The target was small ribosomal subunit protein bS6 from Spirochaetaceae, possibly a single domain of it.

Target sequence: MRTYEAACVFKAEEEKYQASREEVLKVLKELGAESIKEHDMAVRTLAYQIEGELQAHYLVFEFKMDPASAHQIEDRVKYFDDLLRILVTRQDD

Starting nanobody, numbered sequentially along its chain: DVQLQASGGGSVQAGGSLRLSCVASQNNAFRDRAGWYRQVPGSQRERVALILFDMIDYAGSVEGRFTISRDNAKNSIYLQMNNLKPEDSAVYYCRAGLDDAYWGQGTQVTVSS

This is the structural model for those sequences.
């Protein structure tokens, strides 16, 4: 088990944000994430558009997960239309 | 392996300034994510500044006093620390956004009253 962060950029519209946040959280749980924390960085104006969006909701999930499973996160969420960007990084305390 | 080397720490009086630097061995290490963290002995690391894609975020305790910046040509990030306080004393670490990135070596910042 290692410590990871999943930095997520969601569409800013509240209903889309909440639905896609729950979808990502479900994937994290299915992959065995433990001790999940959320760092909500709120809606921000984008310097450059992402898929036609001028604003986005930034959220970082922090969790513990087996490395093999953590490497699957990005593939498992890549078709979520309301998740604009994701970056999973190992934090290794 | 991405290697990160933090530097620029030292001792200053309260109210002083320091500029930290972090250089990465691999190109594009800071493209998607860059961060500065700090740790006092016996505590968990605290994130003080973050670049996430094009968004910049600061911990409330340092907002208005610290500025993160990125220079992609030098594979480097910086932390300008102004109006330093004794509670800013810590070992400061930098962080990149690659999958196999490692913590940089820390640099000690000591702020005396």
């Amino acid at each position: 088990m290692r410590t990871y962060e999943a930095a997520c950029v969601f569409k800013a519209e509240e209903e889309k944000y909440q639905a896609s946040r729950e979808e990502v959280l479900k994937v994290l749980k299915e992959l065995g994430a433990e001790s999940i924390k959320e760092h909500d960085m709120a809606v921000r104006t984008l310097a450059y558009q992402i898929e036609g969006e001028l604003q986005a909701h930034y959220l970082v999930f922090e969790f513990k997960m087996d490395p093999a499973s953590a490497h699957q996160i990005e593939d498992r969420v890549k078709y979520f239309d309301d998740l604009l960007r994701i970056l999973v990084t190992r934090q290794d305390d | 392996d991405v290697q990160l080397q933090a530097s620029g720490g030292g001792s200053v009086q309260a109210g002083g300034s320091l500029r930290l630097s972090c250089v990465a061995s691999q190109n594009n290490a800071f493209r998607d994510r860059a961060g500065w963290y700090r740790q006092v002995p016996g505590s968990q690391r605290e994130r003080v500044a973050l670049i996430l894609f094009d968004m910049i975020d600061y911990a409330g305790s340092v907002e208005g006093r610290f500025t993160i910046s990125r220079d992609n040509a030098k594979n480097s990030i910086y932390l300008q620390m102004n109006n330093l306080k004794p509670e800013d004393s810590a070992v400061y670490y930098c962080r990149a956004g690659l999958d196999d990135a490692y913590w940089g070596q820390g640099t000690q910042v000591t702020v005396s009253s």

All structures and outcomes were computed rather than measured, with each effect judged by comparing predicted interfaces.

## Variant 1: Asp100→Arg

The first edit replaced Asp100 in the binder's CDR3, which had no steady contact with the target. Predicted affinity after Asp100→Arg stood above that of the starting design, so this variant became the parent, the best design so far and the base for further edits.

Arg100 packed against the target's Arg90 despite their like charges. Arginines can stack their flat guanidinium groups, and a long side chain may simply have reached where aspartate could not. Elsewhere, the binder's Phe53 gained contact with the target's Leu87, and its Arg95 with Glu5 and Gln91. Binder Arg33 let go of the target's Leu87 and Thr89, and binder Arg47 lost its salt bridge to Glu5.

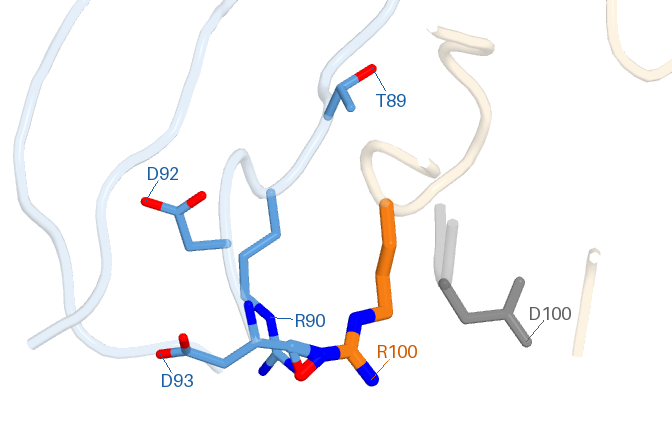
Asp100→Arg with target Thr89, Arg90, Asp92 and Asp93, showing the old side chain in gray, the new one in orange and target residues in blue. Only one of the repeated predictions is pictured each time, with dashes for its possible hydrogen bonds; the discussion ignores those that don't recur across predictions.

## Variant 2: Asp57→Ile

The binder's Asp57, in CDR2, packed against the target's Met41 and formed a salt bridge with its Arg44. Asp57→Ile made predicted binding far weaker, and the parent stayed.

The variant could not be placed reliably on the target, so there were no new contacts to interpret. Isoleucine cannot pair with arginine, which suggested that the lost charge mattered.

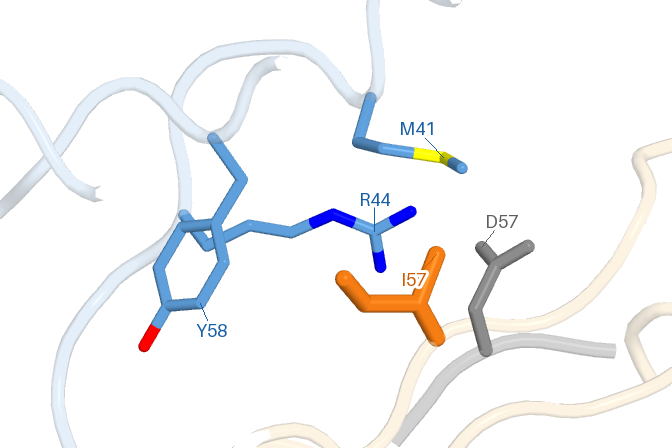
Asp57→Ile with target Met41, Arg44 and Tyr58.

## Variant 3: Arg33→Ser

In CDR1, the binder's Arg33 formed a salt bridge with the target's Glu5. Carrying Arg33→Ser, the binder was predicted to attach much more firmly, and this variant became the parent.

Ser33 only grazed the target's Leu87, so new contacts did not explain the gain. Perhaps the bulky arginine had crowded the interface, while its salt bridge was dispensable because the binder's Arg95 also paired with Glu5.

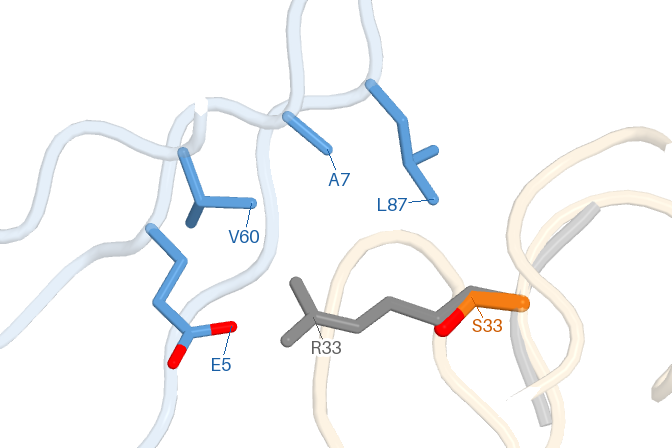
Arg33→Ser with target Glu5, Ala7, Val60 and Leu87.

## Variant 4: Leu98→Phe

Leu98, in the binder's CDR3, hydrogen-bonded through its backbone to the target's Thr89. When Leu98→Phe was applied, predicted binding went down, and the edit was dropped.

Phe98 kept the same backbone bond and added nothing. The contacts left the decline unexplained, although a rigid ring may have suited the loop less well than leucine.

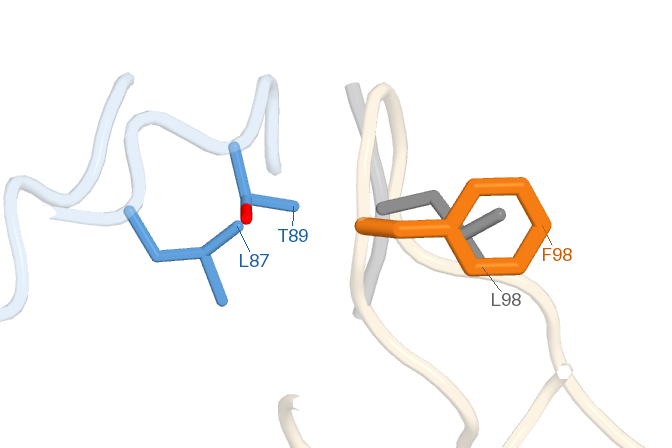
Leu98→Phe with target Leu87 and Thr89.

## Variant 5: Asp57→Glu

The binder's Asp57 still lay against the target's Met41 and paired with its Arg44. Asp57→Glu left predicted binding about unchanged, and the parent kept its aspartate.

Glu57 preserved both interactions. Taken with the isoleucine variant, this suggested that the position needed a negative charge but could accommodate an extra methylene group.

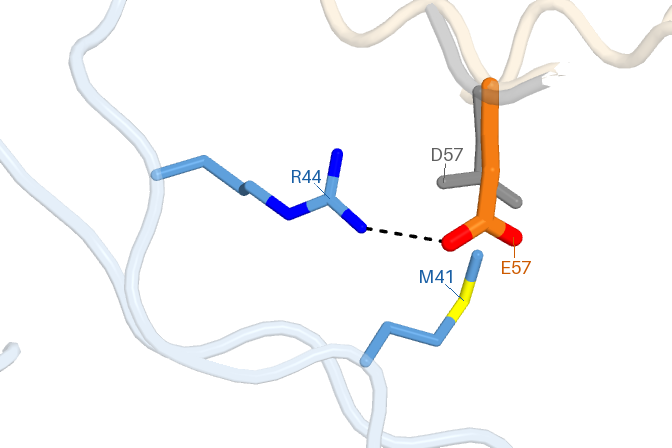
Asp57→Glu with target Met41 and Arg44.

## Variant 6: Gly97→Asp

Gly97, in the binder's CDR3, only brushed the target's Leu87 and Thr89. With Gly97→Asp made, the binder was predicted to bind worse, so glycine remained.

Asp97 packed against Thr89, while the binder's Leu50 lost contact with the target's Met41. A carboxylate is costly to shield from water without a positive partner, and the loop may also have needed glycine's backbone freedom.

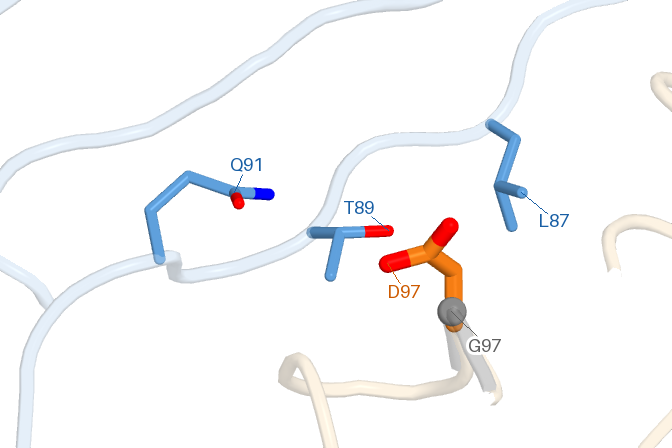
Gly97→Asp with target Leu87, Thr89 and Gln91.

## Variant 7: Leu52→Tyr

The binder's Leu52, in CDR2, rested on Ala7 and Tyr58 in the target's strands. Predicted affinity after Leu52→Tyr fell below that of the parent, which was retained.

Tyr52 hydrogen-bonded to the target's Glu5 and packed against Glu5, Ala7, Met41 and Val60. However, it no longer packed on Tyr58, and the binder's Leu50 came away from Met41. The larger ring probably disturbed a snug fit, which its extra contacts did not make up for.

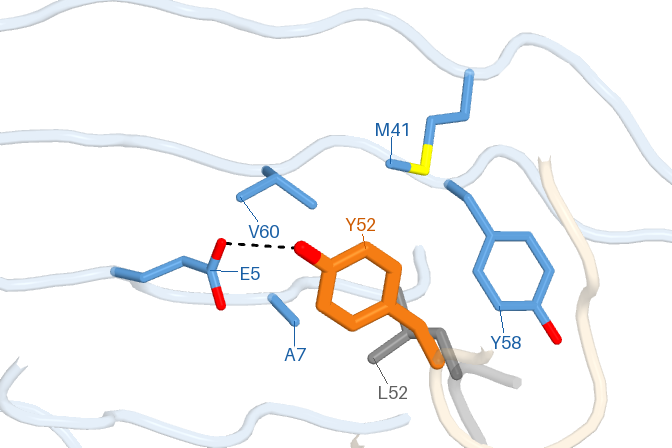
Leu52→Tyr with target Glu5, Ala7, Met41, Tyr58 and Val60.

## Variant 8: Phe53→Val

Next along CDR2, the binder's Phe53 lay across the target's Val9, Arg85, Ile86 and Leu87. Phe53→Val made predicted binding much weaker and was not kept.

No trustworthy arrangement of the complex emerged. Valine is also hydrophobic, but it was probably too short to cover the patch that the phenyl ring had spanned.

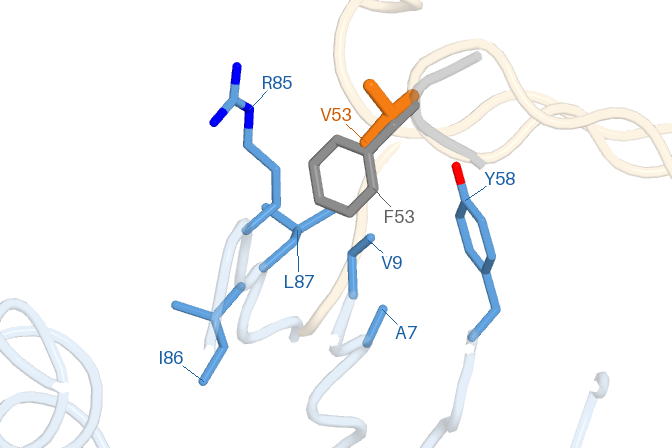
Phe53→Val, laid onto the parent's pose, with target Ala7, Val9, Tyr58, Arg85, Ile86 and Leu87.

## Variant 9: Arg95→Asp

Arg95, in the binder's CDR3, made a salt bridge with the target's Glu5 and a hydrogen bond to its Gln91. Carrying Arg95→Asp, the binder was expected to attach far less firmly, and the parent stood.

The modelled position of this variant was too uncertain to yield contacts. Plausibly, the short aspartate could not reach Gln91 and turned an attraction to Glu5 into repulsion.

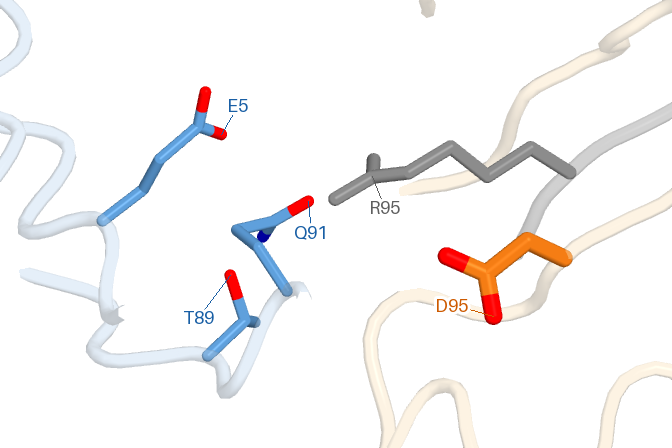
Arg95→Asp with target Glu5, Thr89 and Gln91.

## Variant 10: Arg100→Asp

This edit restored the starting residue at binder position 100, where arginine packed against the target's Arg90. When Arg100→Asp was applied, predicted binding went down sharply, so Arg100 stayed.

Asp100 made only glancing contact with the target's Thr89 and Arg90. As in variant 1, reach and packing appeared to count for more than having the opposite charge.

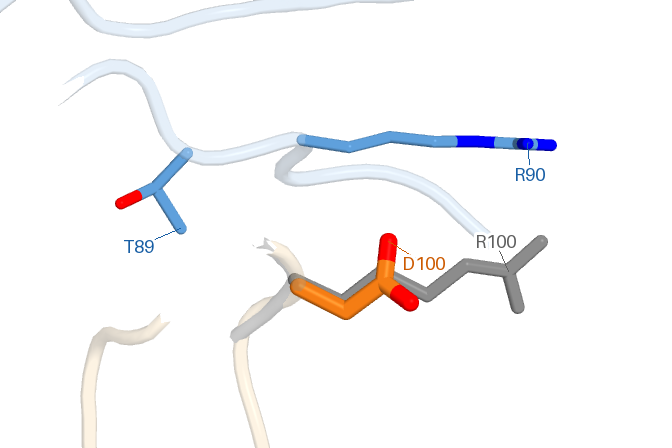
Arg100→Asp with target Thr89 and Arg90.

## Variant 11: Arg100→Glu

Here a longer acidic residue replaced the binder's Arg100, again removing the arginine that lay against the target's Arg90. Arg100→Glu weakened predicted binding and was set aside.

Glu100 packed against Arg90 and formed a salt bridge with it, while the binder's Asp57 lost contact with the target's Met41. The order of arginine, then glutamate, then aspartate followed side-chain length, consistent with a preference for packing. The contacts did not fully explain why the salt bridge failed to compensate.

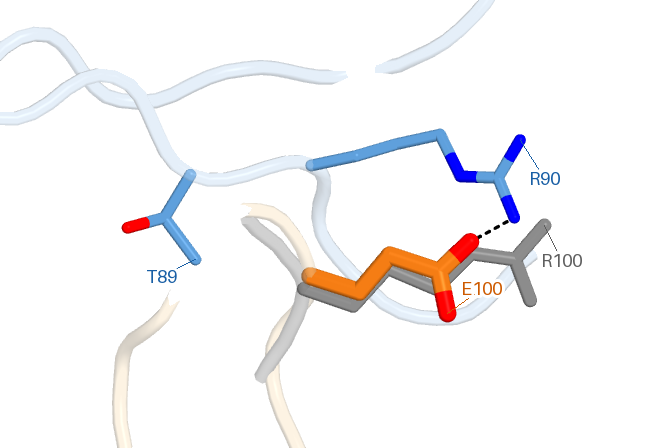
Arg100→Glu with target Thr89 and Arg90.

## Variant 12: Ser33→Thr

The binder's Ser33 lay just within reach of the target's Leu87. With Ser33→Thr made, the binder was predicted to bind worse, and serine was retained.

Thr33 touched Leu87 just as lightly, so the contacts offered no explanation. Since serine did better than both threonine and arginine, the position may have had little room even for an added methyl group.

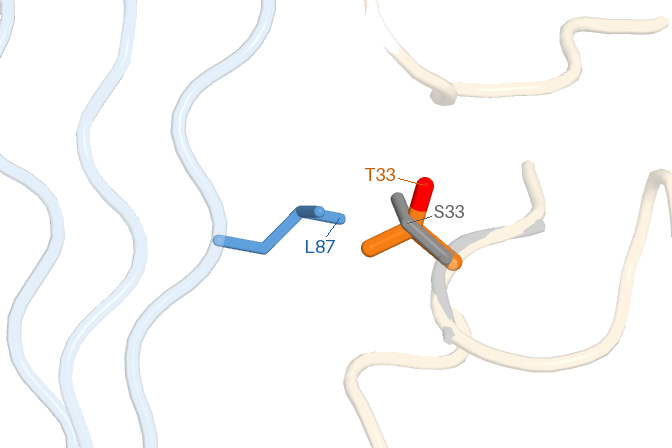
Ser33→Thr with target Leu87.

## Variant 13: Leu52→His

This edit returned to the binder's Leu52, which packed on the target's Ala7 and Tyr58. Predicted affinity after Leu52→His stood far below that of the parent, and leucine stayed.

His52 packed against the target's Ala7 and Met41, and the binder's Phe53 gained contact with Ala7. As with tyrosine, packing on Tyr58 disappeared, along with the contact between binder Leu50 and Met41. Both results suggested that a flat ring with polar atoms fitted this largely nonpolar spot less well than leucine.

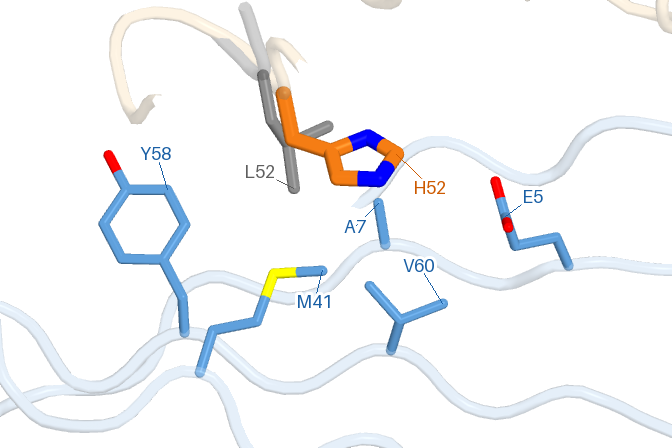
Leu52→His with target Glu5, Ala7, Met41, Tyr58 and Val60.

## Variant 14: Asp54→Ser and Asp57→Glu

Two edits came together in the binder's CDR2. Asp54 only skimmed the target's Tyr48, while Asp57 packed on Met41 and paired with Arg44. Together, Asp54→Ser and Asp57→Glu made predicted binding stronger, and both were carried into the new parent.

Ser54 nestled against Leu46, Tyr48 and Ile50 in a target loop. Its side chain hydrogen-bonded to the backbone of Ala47 and Tyr48, and its own backbone bonded to Ala47's backbone and to Tyr58. The binder's Leu52 and Met55 also gained backbone hydrogen bonds to Tyr58. Glu57 kept the Arg44 salt bridge but left Met41. Elsewhere, binder Leu50 lost its packing on Met41, Arg95 its salt bridge to Glu5, and Ala101 its packing on Gln91.

Because Asp57→Glu alone had made little difference to the same parent, Ser54 was the likely source of the gain. A small, neutral hydroxyl probably entered the loop more easily than a carboxylate.

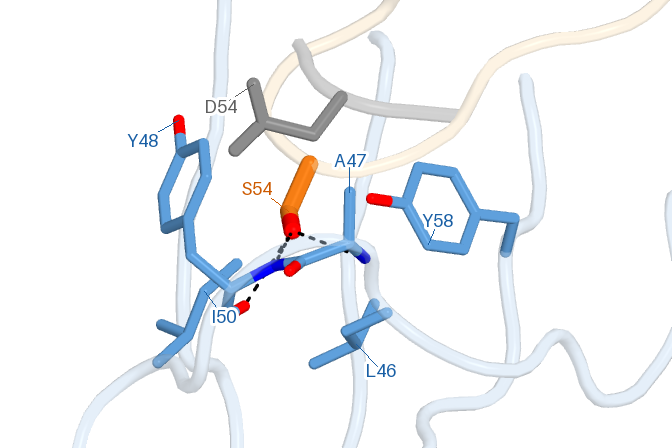
Asp54→Ser with target Leu46, Ala47, Tyr48, Ile50 and Tyr58.

## Variant 15: Leu98→Phe

This edit was repeated on the new parent, where the binder's Leu98 still bonded through its backbone to the target's Thr89. Carrying Leu98→Phe, the binder was predicted to attach less firmly, and the edit was discarded.

Phe98 again kept that bond and gained nothing. The contacts gave no reason for the loss, but the preference for leucine had now held in both parents.

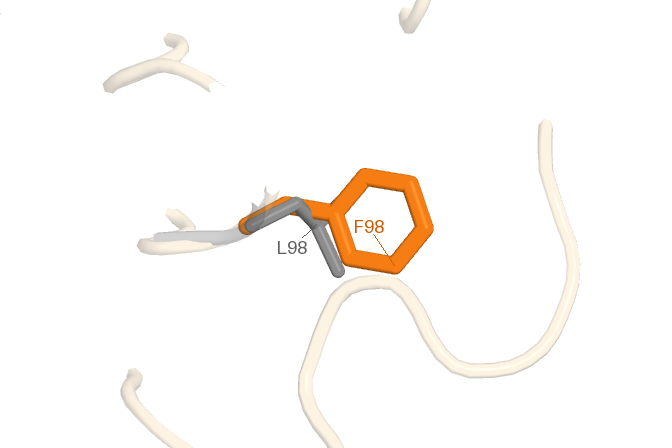
Leu98→Phe, with no target residue close enough to be drawn.

## Variant 16: Gly97→Asp and Asp99→Ser

Both edits lay in the binder's CDR3. Gly97 lightly touched the target's Leu87 and Thr89, and Asp99 shared a backbone-to-backbone hydrogen bond with its Arg90. When Gly97→Asp and Asp99→Ser were applied, predicted binding went down steeply, and neither was kept.

Neither new residue held a steady contact. The binder's Leu98 lost its bond to Thr89, Arg100 its packing on Arg90, and Ala101 its backbone bond to Arg90, suggesting that the loop had peeled away. Gly97→Asp had been unfavorable alone on the previous parent, but Asp99→Ser was never tested separately, so their shares remained unknown.

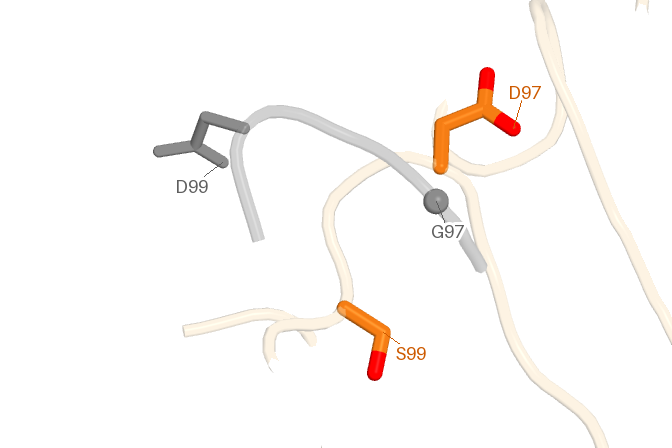
Gly97→Asp and Asp99→Ser, with the parent laid onto the new pose and no target residue close enough to be drawn.

## The resulting design

Variant 14 was the best overall, carrying Arg33→Ser, Asp54→Ser, Asp57→Glu and Asp100→Arg. It was predicted to bind far better than the starting design, with a confidently modelled interface.

Final sequence: DVQLQASGGGSVQAGGSLRLSCVASQNNAFRDSAGWYRQVPGSQRERVALILFSMIEYAGSVEGRFTISRDNAKNSIYLQMNNLKPEDSAVYYCRAGLDRAYWGQGTQVTVSS

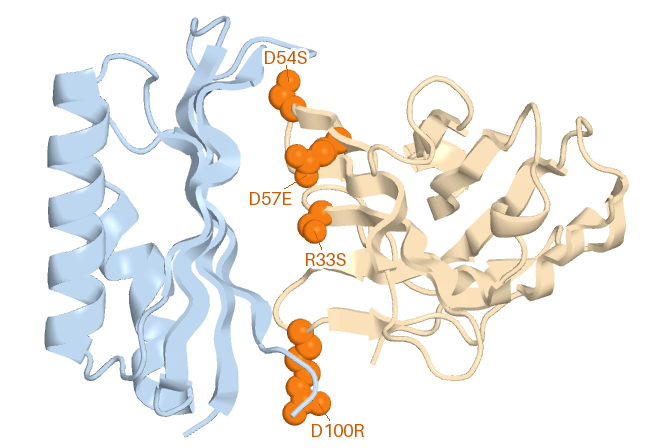
The final complex, with the target in pale blue, the binder in pale orange and side chains that differ from the start as orange spheres.

## What this target wants from a binder

The predictions favored an interface carried by CDR2 and CDR3. In CDR2, they favored aliphatic Leu52 on the target's Ala7 and Tyr58, and the broad ring of Phe53 over Val9 and Arg85 to Leu87. Position 54 suited a small hydroxyl that could bond to the backbone of the target's Ala47 and Tyr48, and position 57 suited either acidic residue opposite Arg44. The binder's Met55 packed on Met41, Arg44 and Tyr58, though no alternative was tried.

In CDR3, the predictions favored Arg95 reaching the target's Gln91, glycine at 97, and leucine at 98. They also favored a long arginine at 100 against the target's Arg90, with the backbone of binder residues 98, 99 and 101 bonded to Thr89 and Arg90. In CDR1, serine was preferred at 33.

On the binder, they disfavored residues larger than serine at 33, polar rings at 52, valine at 53, isoleucine at 57, phenylalanine at 98, and acids at 95, 97 or 100. Close fit and backbone hydrogen bonding appeared to matter more to this target than an added salt bridge.